Scientist: The target is the Clp R domain of the chaperone protein ClpB from Chlamydia caviae, and the binder is a 63-residue minibinder.
Target sequence: MDKISDAVSEALEKAFELAQSAKNPYVSENHFLKCLLENTESLFYLIIKDIHNNPKLLTSAVDEALSLEPSVIEGSAMPKPSPGLQSLLLDAKQEAKDLGDEYLSGDHVLLAFWKSNKEPFASWKKTVKISLDDLKKLIINIRRG
Starting binder sequence: MIDLEGKTLEELRAELERYRPDMIGEEKVEYLQVFVFGPDPVKDLRDFLYRLARRVARRRAAR

This is the structural model for those sequences.
Amino acid sequence: MDKISDAVSEALEKAFELAQSAKNPYVSENHFLKCLLENTESLFYLIIKDIHNNPKLLTSAVDEALSLEPSVIEGSAMPKPSPGLQSLLLDAKQEAKDLGDEYLSGDHVLLAFWKSNKEPFASWKKTVKISLDDLKKLIINIRRG
Amino acid sequence: MIDLEGKTLEELRAELERYRPDMIGEEKVEYLQVFVFGPDPVKDLRDFLYRLARRVARRRAAR
Repeated sequence: MDKISDAVSEALEKAFELAQSAKNPYVSENHFLKCLLENTESLFYLIIKDIHNNPKLLTSAVDEALSLEPSVIEGSAMPKPSPGLQSLLLDAKQEAKDLGDEYLSGDHVLLAFWKSNKEPFASWKKTVKISLDDLKKLIINIRRG
Repeated sequence: MIDLEGKTLEELRAELERYRPDMIGEEKVEYLQVFVFGPDPVKDLRDFLYRLARRVARRRAAR
């Protein structure tokens, strides 16, 4: 997909740089999730904050997951997208297509995370107590306002 | 100048490593998009490498 929002593009760039600086062999969905959560003005962050008043719980779980990623001792090999990041981004592209949206943005990425059942997001999601349908309605309301 | 025709995906990734220190943020995002969304990974990575090589050569020549 050639059309992604500035906020998603920035998060991908920062996720790559995070994996590089940590010498991780993969840019994972958790690198991406961390960088999405760090942009407190992004659509992704605003939706997360709206459904849970303490986004730090998710951020802390993501930081813990990233601390367990392997580091390459020697070499500055280009990190490659993990299978999880690939599937997430493909699923987010499908969410944008299903909504008739031209650009891949933070709401599509969140829907992809919601459906993926990958940790740590899946455990955090259980604390939120809303359904997928509730999330979709919330997204429509935020995009309107 | 570089000739990437006929190279395998593994060979193209090895060539990409030569440019890693020179890549800027936009090119990092392009790289991720090629691997995730590209319908023909070998062709798409090769085409990306040609574009990247030209940009890096221009940046090096400008100093």
Both the structures and the verdicts on binding here are computed from predicted complexes, not measured. The first mutant pairs E17->N with F37->I. In the start, the binder's E17, on helix 1, rests against the target's A77 and M78 and hydrogen-bonds to M78's backbone. F37, on helix 2, lies against the target's L89, L90 and K93. Up, down, or flat: binding after both mutations?

Colleague: Down, by a large predicted margin, so the start remains the best design so far. The model can't settle how this mutant docks, so there are no new contacts to read. Perhaps I37, lacking an aromatic ring, covers the greasy L89 and L90 less well, but N17 also gives up a charge, and the two aren't separated.

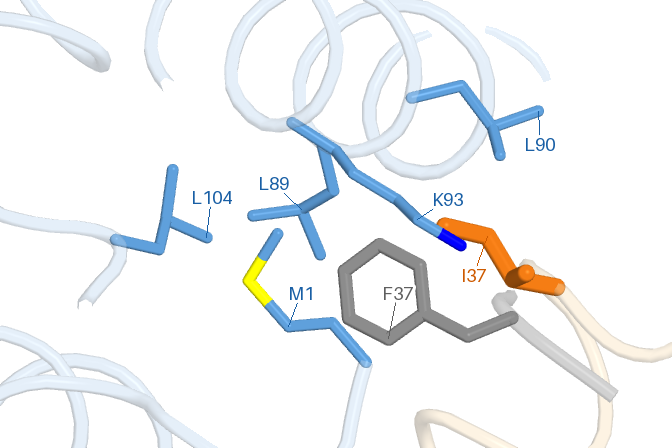
Binder mutation F37->I near the target's M1, L89, L90, K93 and L104, with the old side chain gray, the new one orange and the target's residues blue. Only one of the repeated predictions is pictured each time, with dashes for its possible hydrogen bonds; the discussion ignores those that don't recur across predictions.

Scientist: Next, G25->N with F37->H, on the start again. G25, at the beginning of helix 2, only grazes the target's E13; F37 is as before. Please excuse the basic question, but what does this pair do to affinity for the target?

Colleague: Leaves it about where it was, by prediction, so the start is kept. N25 now hydrogen-bonds to E13, and H37 swaps its old neighbors for P83 and a hydrogen bond to P81's backbone. Q33, V34 and F35 gain contacts with K93 or Q86, while R20 loses S76 and K28 loses some of its contact with E17. The gains and losses may simply cancel.

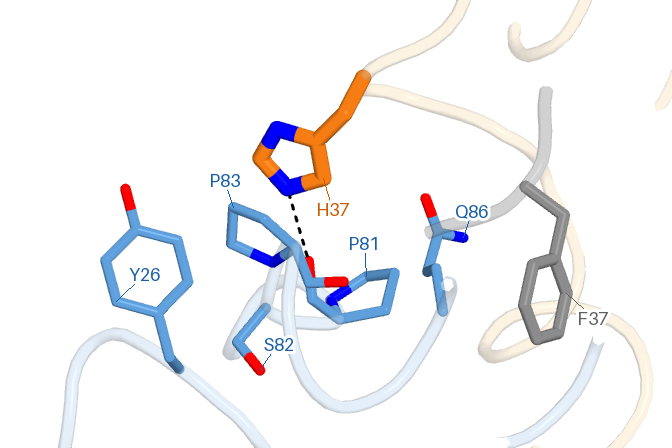
Binder mutation F37->H near the target's Y26, P81, S82, P83 and Q86, with the old binder laid onto the new pose.

Scientist: Now E17->N with L32->F. E17 has the contacts I gave at the outset, and L32, on helix 2, sits among the target's L12, F16, V27 and P81. Predict the consequence for target engagement.

Colleague: Probably much weaker engagement; the start stays. Again no dependable docked arrangement emerges. A bulkier ring may not fit where L32 sat, but N17 is present here too, so the blame can't be assigned.

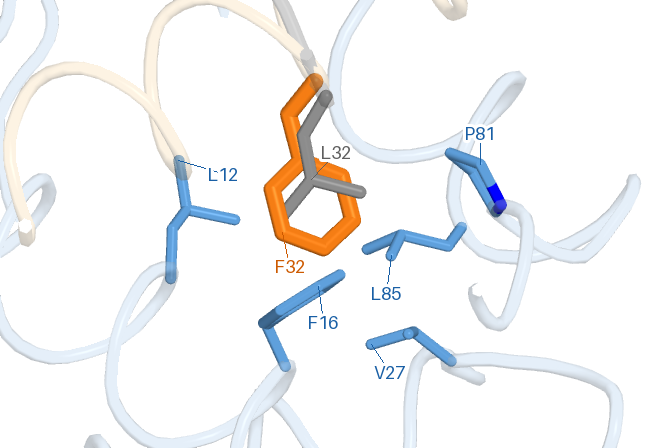
Binder mutation L32->F near the target's L12, F16, V27, P81 and L85.

Scientist: Then K28->F with Q33->L, both on helix 2. K28 lies against the target's F16 and E17, with a salt bridge to E17 and a hydrogen bond to Q20. Q33 sits at the fringe of M1, D2 and I4. Is the pair tolerated without loss of affinity?

Colleague: Yes, and predicted affinity even improves. This mutant becomes the best design so far. F28 nestles against F16, V27 and P81, and L33 meets I4. The whole binder shifts: R20 reaches K80, L32 reaches L89 and F35 reaches Q86, while R13 moves away from K80, L16 from M78 and E17 from A77. Greasy side chains probably suit these greasy neighbors, enough to outweigh the lost salt bridge.

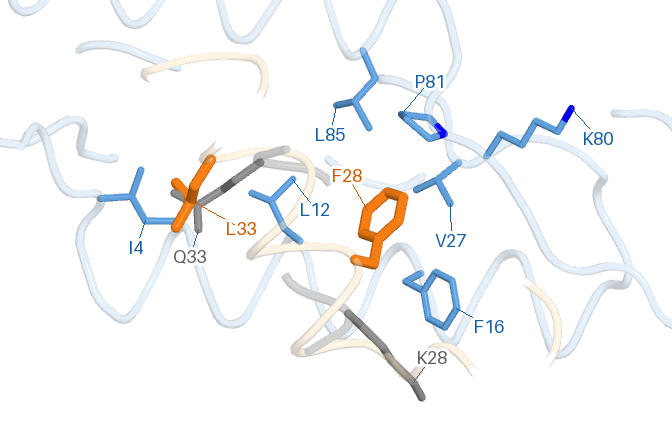
Binder mutations K28->F and Q33->L near the target's I4, L12, F16, V27, K80, P81 and L85.

Scientist: On that new best, Y31->F with F37->I. Y31 now touches the target's P81, and F37 has moved to I4, K93 and L104. Up, down, or flat?

Colleague: Down, steeply, in the predictions; the best design so far is unchanged. F31 keeps P81, but I37 turns to L89 and K93, leaving I4 and L104. F35 loses Q86 and L90, which V36 picks up instead. The smaller, non-aromatic I37 is the likelier cause, though the loss of Y31's hydroxyl isn't ruled out.

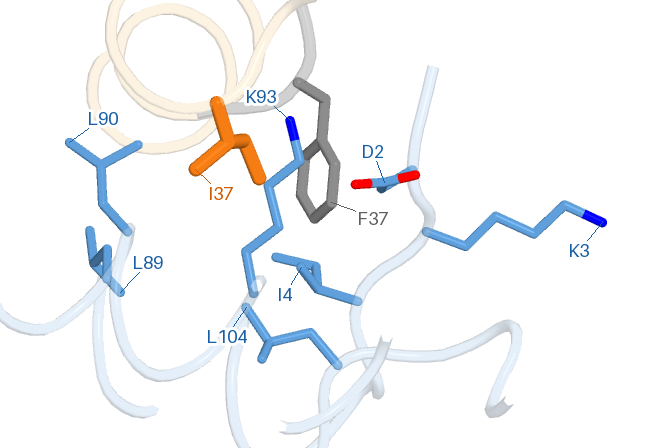
Binder mutation F37->I near the target's D2, K3, I4, L89, L90, K93 and L104.

Scientist: Two on helix 1: E17->K with P21->V. In the best design so far, E17 has only slight contact with the target's K80, and P21 only slight contact with M78. What does the pair do to affinity?

Colleague: Reduces it, by prediction, so it isn't carried forward. K17 finds no lasting partner on the target, V21 merely brushes S76 and M78, and R20 loses K80. A positive charge at 17 probably sits poorly near K80, which is positive too.

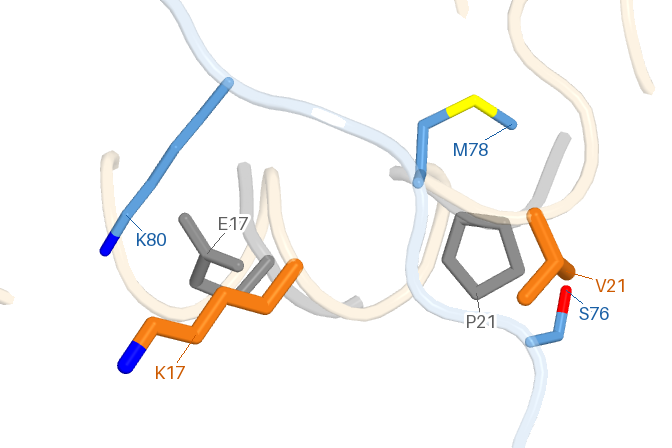
Binder mutations P21->V and E17->K near the target's S76, M78 and K80.

Scientist: F35->R with F37->Y, on helix 2. F35 packs against the target's Q86 and L90; F37 still holds I4, K93 and L104. Predict the consequence for engagement.

Colleague: Probably far weaker engagement, and the best design so far stands. The predicted docking falls apart, leaving nothing reliable to compare. Placing a charged arginine by L90 is a plausible cause, but Y37 can't be cleared.

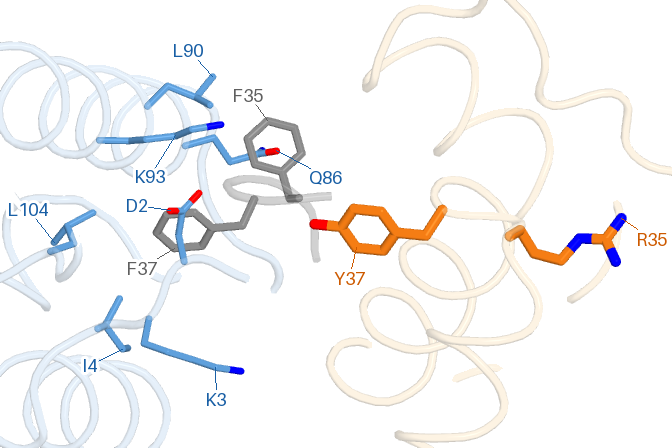
Binder mutations F37->Y and F35->R near the target's D2, K3, I4, Q86, L90, K93 and L104, with the variant laid onto the earlier design's pose.

Scientist: E17->D with V36->A. E17 still just grazes the target's K80. V36, on helix 2, packs on L89 and K93, and its backbone hydrogen-bonds to K93. Is this tolerated?

Colleague: Yes, tolerated, with predicted affinity about unchanged; the best design so far is kept. D17 preserves the charge near K80. A36 loses the packing but keeps the backbone hydrogen bond, and R20 lets go of M78. The contacts don't show why those losses cost so little.

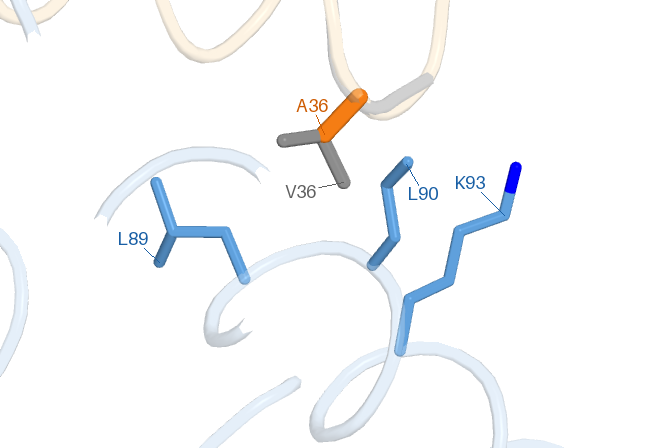
Binder mutation V36->A near the target's L89, L90 and K93.

Scientist: P21->L with G25->K. P21 barely meets the target's M78, and G25 barely meets E13 and F16. Up, down, or flat?

Colleague: Up, in the predictions, and this becomes the best design so far. K25 lies along E13, F16 and E17 and forms a salt bridge with E17. L21 makes only light contact with S76, A77 and M78. A positive charge facing two acidic residues likely helps, though L21's share is unknown.

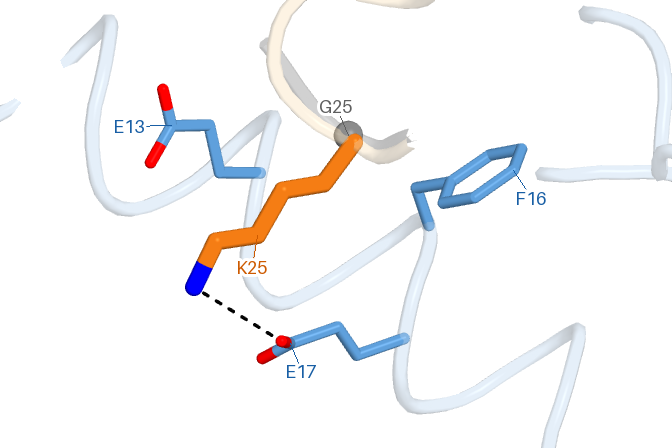
Binder mutation G25->K near the target's E13, F16 and E17.

Scientist: On that design, V36->A with F37->L. V36 has the contacts I described for it before, and F37 now touches the target's K3 as well as I4, K93 and L104. What does the pair do to affinity?

Colleague: Reduces it sharply, by prediction, so the best design so far stays put. The binder shifts: A36 meets Q86, and L37 meets L89 and L90 instead of its old neighbors. K25 loses F16, F28 loses P81 and L32 loses L89, while R13 returns close to K80. As V36->A looked neutral beside E17->D, losing the ring at 37 is the likelier cause.

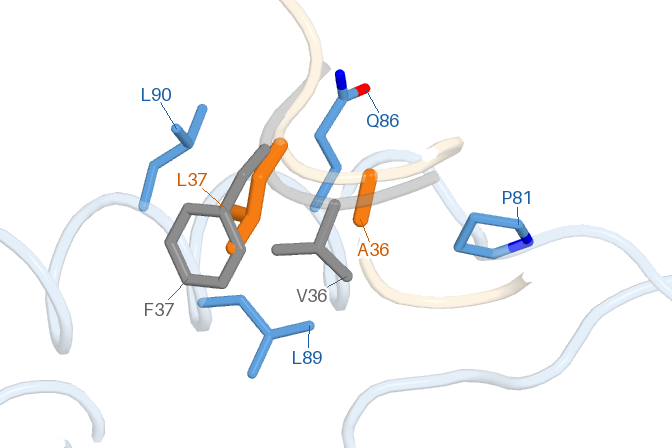
Binder mutations F37->L and V36->A near the target's P81, Q86, L89 and L90, with the old binder laid onto the new pose.

Scientist: Y19->L with D22->E, on helix 1. Neither residue has a steady contact with the target. Predict the consequence for engagement.

Colleague: Probably stronger engagement, and this mutant is now the best design so far. Yet neither L19 nor E22 steadily touches the target either, so the contacts don't explain the gain.

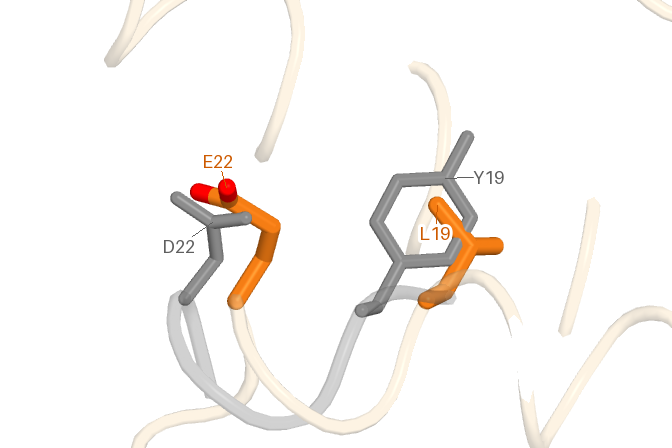
Binder mutations D22->E and Y19->L, with no target residue close enough to be drawn.

Scientist: M23->E with F35->S. M23, in the loop between the helices, lightly touches the target's F16 and M78; F35 packs on Q86 and L90. Tolerated without loss?

Colleague: No, predicted affinity is lost, and heavily. The best design so far holds. No trustworthy pose comes back. Both mutations swap a greasy side chain for a polar one beside greasy target residues, which probably hurts, but the pair can't be split.

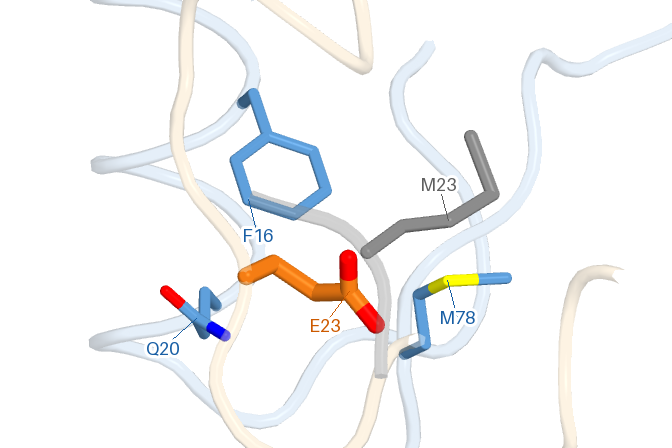
Binder mutation M23->E near the target's F16, Q20 and M78.

Scientist: V29->Y with F37->W. V29, on helix 2, packs on the target's L12 and E13; F37 is among K3, I4, K93 and L104. Up, down, or flat?

Colleague: Down, far down by prediction, and not carried forward. The docking is too uncertain to list contacts. Both new side chains are bulkier, so crowding is a fair guess at either site.

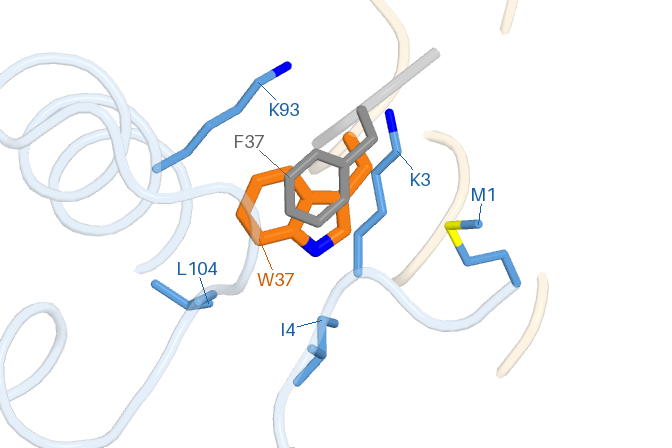
Binder mutation F37->W near the target's M1, K3, I4, K93 and L104.

Scientist: F28->Y with F37->Y. F28 packs on the target's F16, V27 and P81, and F37 is placed as in the last question. What does adding two hydroxyls do to affinity?

Colleague: Reduces it severely in the predictions, so the best design so far remains. Once more the model commits to no single arrangement. Each hydroxyl puts a polar group where the ring had greasy neighbors, possibly the problem at one site or both.

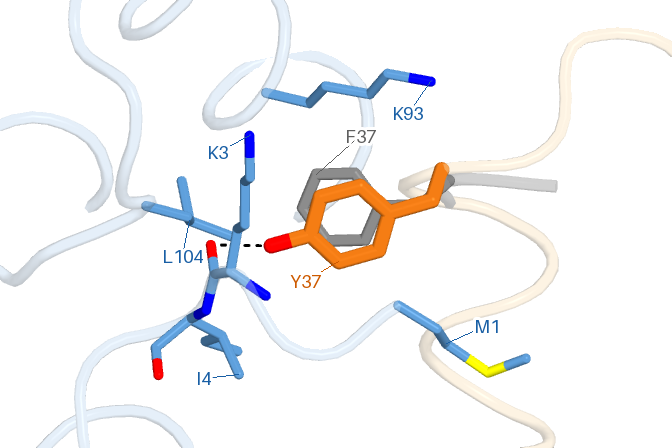
Binder mutation F37->Y near the target's M1, K3, I4, K93 and L104.

Scientist: K25->Q with V29->R. K25 packs on the target's E13, F16 and E17, with its salt bridge to E17; V29 packs on L12 and E13. Predict the consequence.

Colleague: Probably much weaker engagement; the best design so far is untouched. The pose is unresolved. Q25 can't form a salt bridge, and R29 brings a long, charged chain to greasy L12. Either could be to blame.

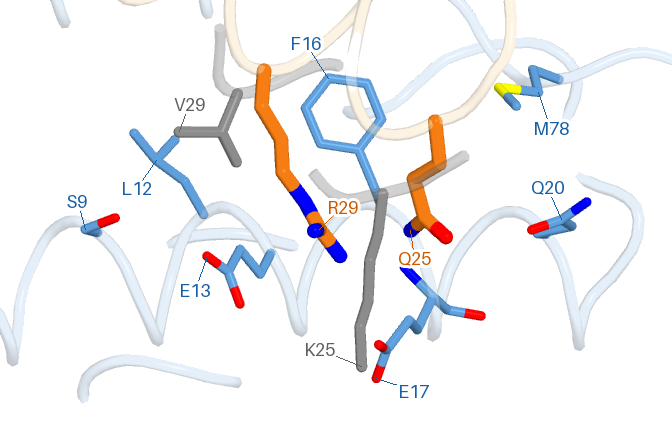
Binder mutations V29->R and K25->Q near the target's S9, L12, E13, F16, E17, Q20 and M78.

Scientist: R20->H with F35->W. R20, on helix 1, lies against the target's M78 and K80, and F35 against Q86 and L90. Is that tolerated?

Colleague: No, some predicted affinity is lost, so the mutant is set aside. Oddly, H20 keeps M78 and K80 and adds a hydrogen bond to M78's backbone, and W35 keeps Q86 and L90. The contacts don't account for the drop.

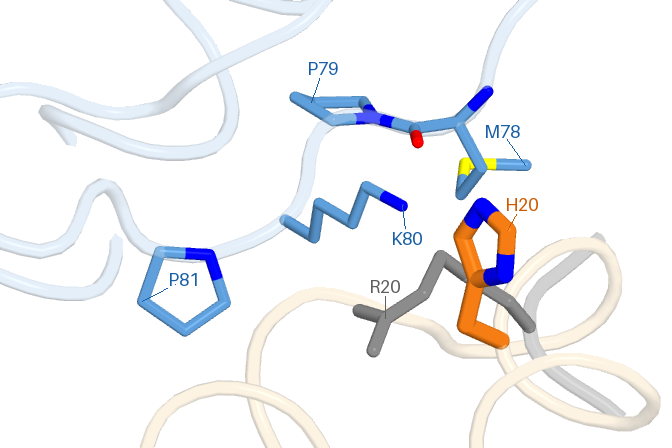
Binder mutation R20->H near the target's M78, P79, K80 and P81.

Scientist: E26->Y with V29->T. E26, on helix 2, sits close to the target's E13, like charge facing like; V29 packs on L12 and E13. Up, down, or flat?

Colleague: Down, by a wide predicted margin, and the best design so far stays. Removing the repulsion at 26 doesn't rescue it, and no firm pose results. T29 is close to valine in size but more polar, which probably suits L12 less, though Y26's bulk may matter too.

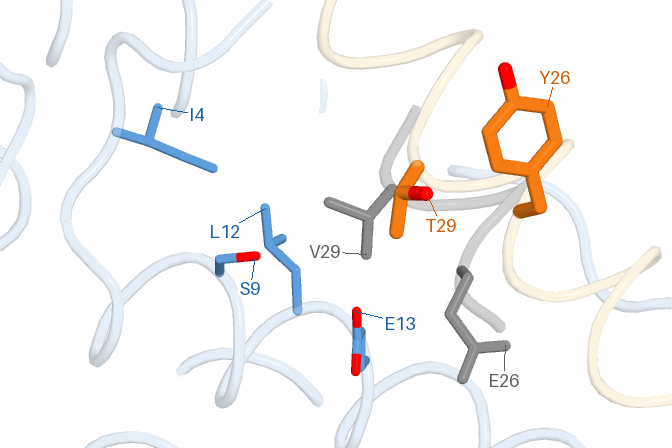
Binder mutations V29->T and E26->Y near the target's I4, S9, L12 and E13.

Scientist: R20->F with F37->M. R20 holds the target's M78 and K80; F37 holds K3, I4, K93 and L104. What happens to affinity?

Colleague: It drops steeply, by prediction, so nothing changes in the best design so far. F20 keeps M78 and K80 and adds P79. M37 keeps K93 and L104, with a backbone hydrogen bond to K93, but loses K3 and I4. F35 loses Q86 and L90, and V36 trades L89 for Q86. Losing the ring at 37 is the likelier cause, as F20 keeps its neighbors.

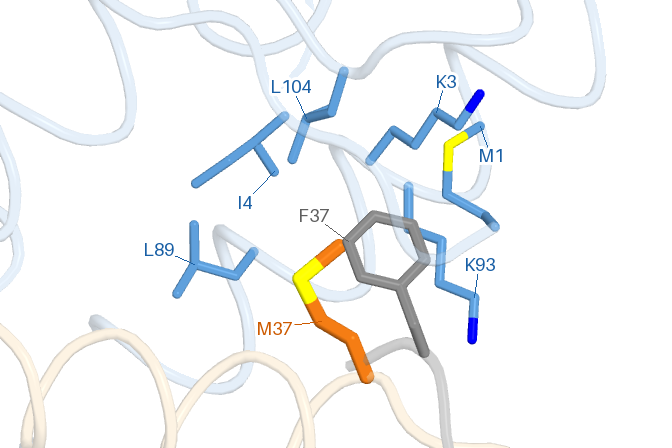
Binder mutation F37->M near the target's M1, K3, I4, L89, K93 and L104.

Scientist: K25->H with V29->H. K25 has its salt bridge to the target's E17 and its packing on E13, F16 and E17; V29 has L12 and E13. Predict the consequence for engagement.

Colleague: Probably far weaker engagement, and the mutant is not kept. H25 hydrogen-bonds to E13 and H29 to S9, but the binder shifts. L16 gains M78 and E17 gains S76, while R20 loses K80 and F28 loses V27. The new hydrogen bonds apparently don't make up for the lost salt bridge and greasy packing.

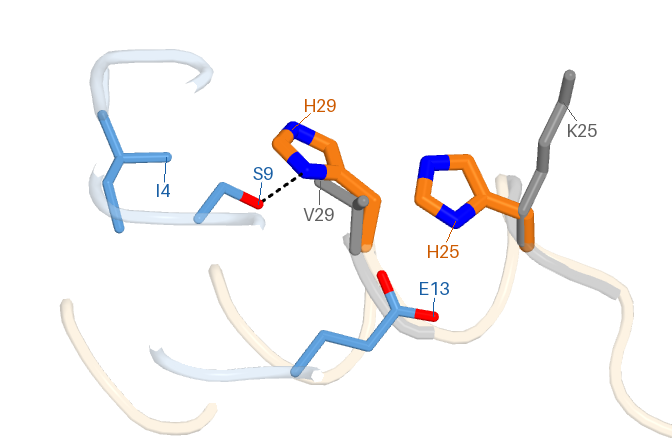
Binder mutations V29->H and K25->H near the target's I4, S9 and E13, with the old binder laid onto the new pose.

Scientist: Which design ends up best overall?

Colleague: The one that took on Y19->L and D22->E, on top of K28->F, Q33->L, P21->L and G25->K. It is predicted to bind far better than the start, with a confidently modelled interface.
Best binder sequence: MIDLEGKTLEELRAELERLRLEMIKEEFVEYLLVFVFGPDPVKDLRDFLYRLARRVARRRAAR

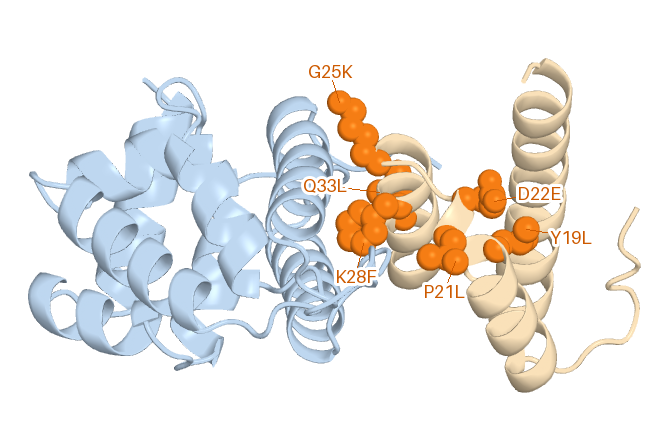
The whole final complex, target pale blue and binder pale orange, with the side chains that differ from the start as orange spheres.

Scientist: So what does this target want from a binder?

Colleague: The predictions favor a mostly greasy helix 2. F28 faces the target's F16, V27 and P81; V29 faces L12; L32 faces L12, P81 and L89; L33 faces I4; F35 faces L90. At 29, the tyrosine, arginine, threonine and histidine mutants all fare far worse, so a small greasy side chain looks best, though each had a partner mutation. At 35, arginine and serine go with large losses and tryptophan with a smaller one, again never alone.

Position 37 favors phenylalanine. In the later pose, among K3, I4, K93 and L104, isoleucine, leucine, methionine, tyrosine and tryptophan all come with steep predicted losses. Histidine looked neutral, but only in the starting pose and beside G25->N. Position 36 is more forgiving: alanine was neutral once, and V36's hydrogen bond to K93 comes from its backbone.

Charge matters at the edges. A lysine at 25 suits the acidic E13 and E17, and both mutants that replaced it fell far, though V29 changed as well. Near K80, an acidic residue at 17 looks safer than lysine, and aspartate appears to serve as well as glutamate. Arginine at 20 is worth keeping, with the doubt that both of its replacements came with changes at 35 or 37.

What to avoid, then, is polar or charged groups in the greasy stretch of helix 2, and swapping out F37. The gain from Y19->L and D22->E remains a reminder that contacts don't explain everything.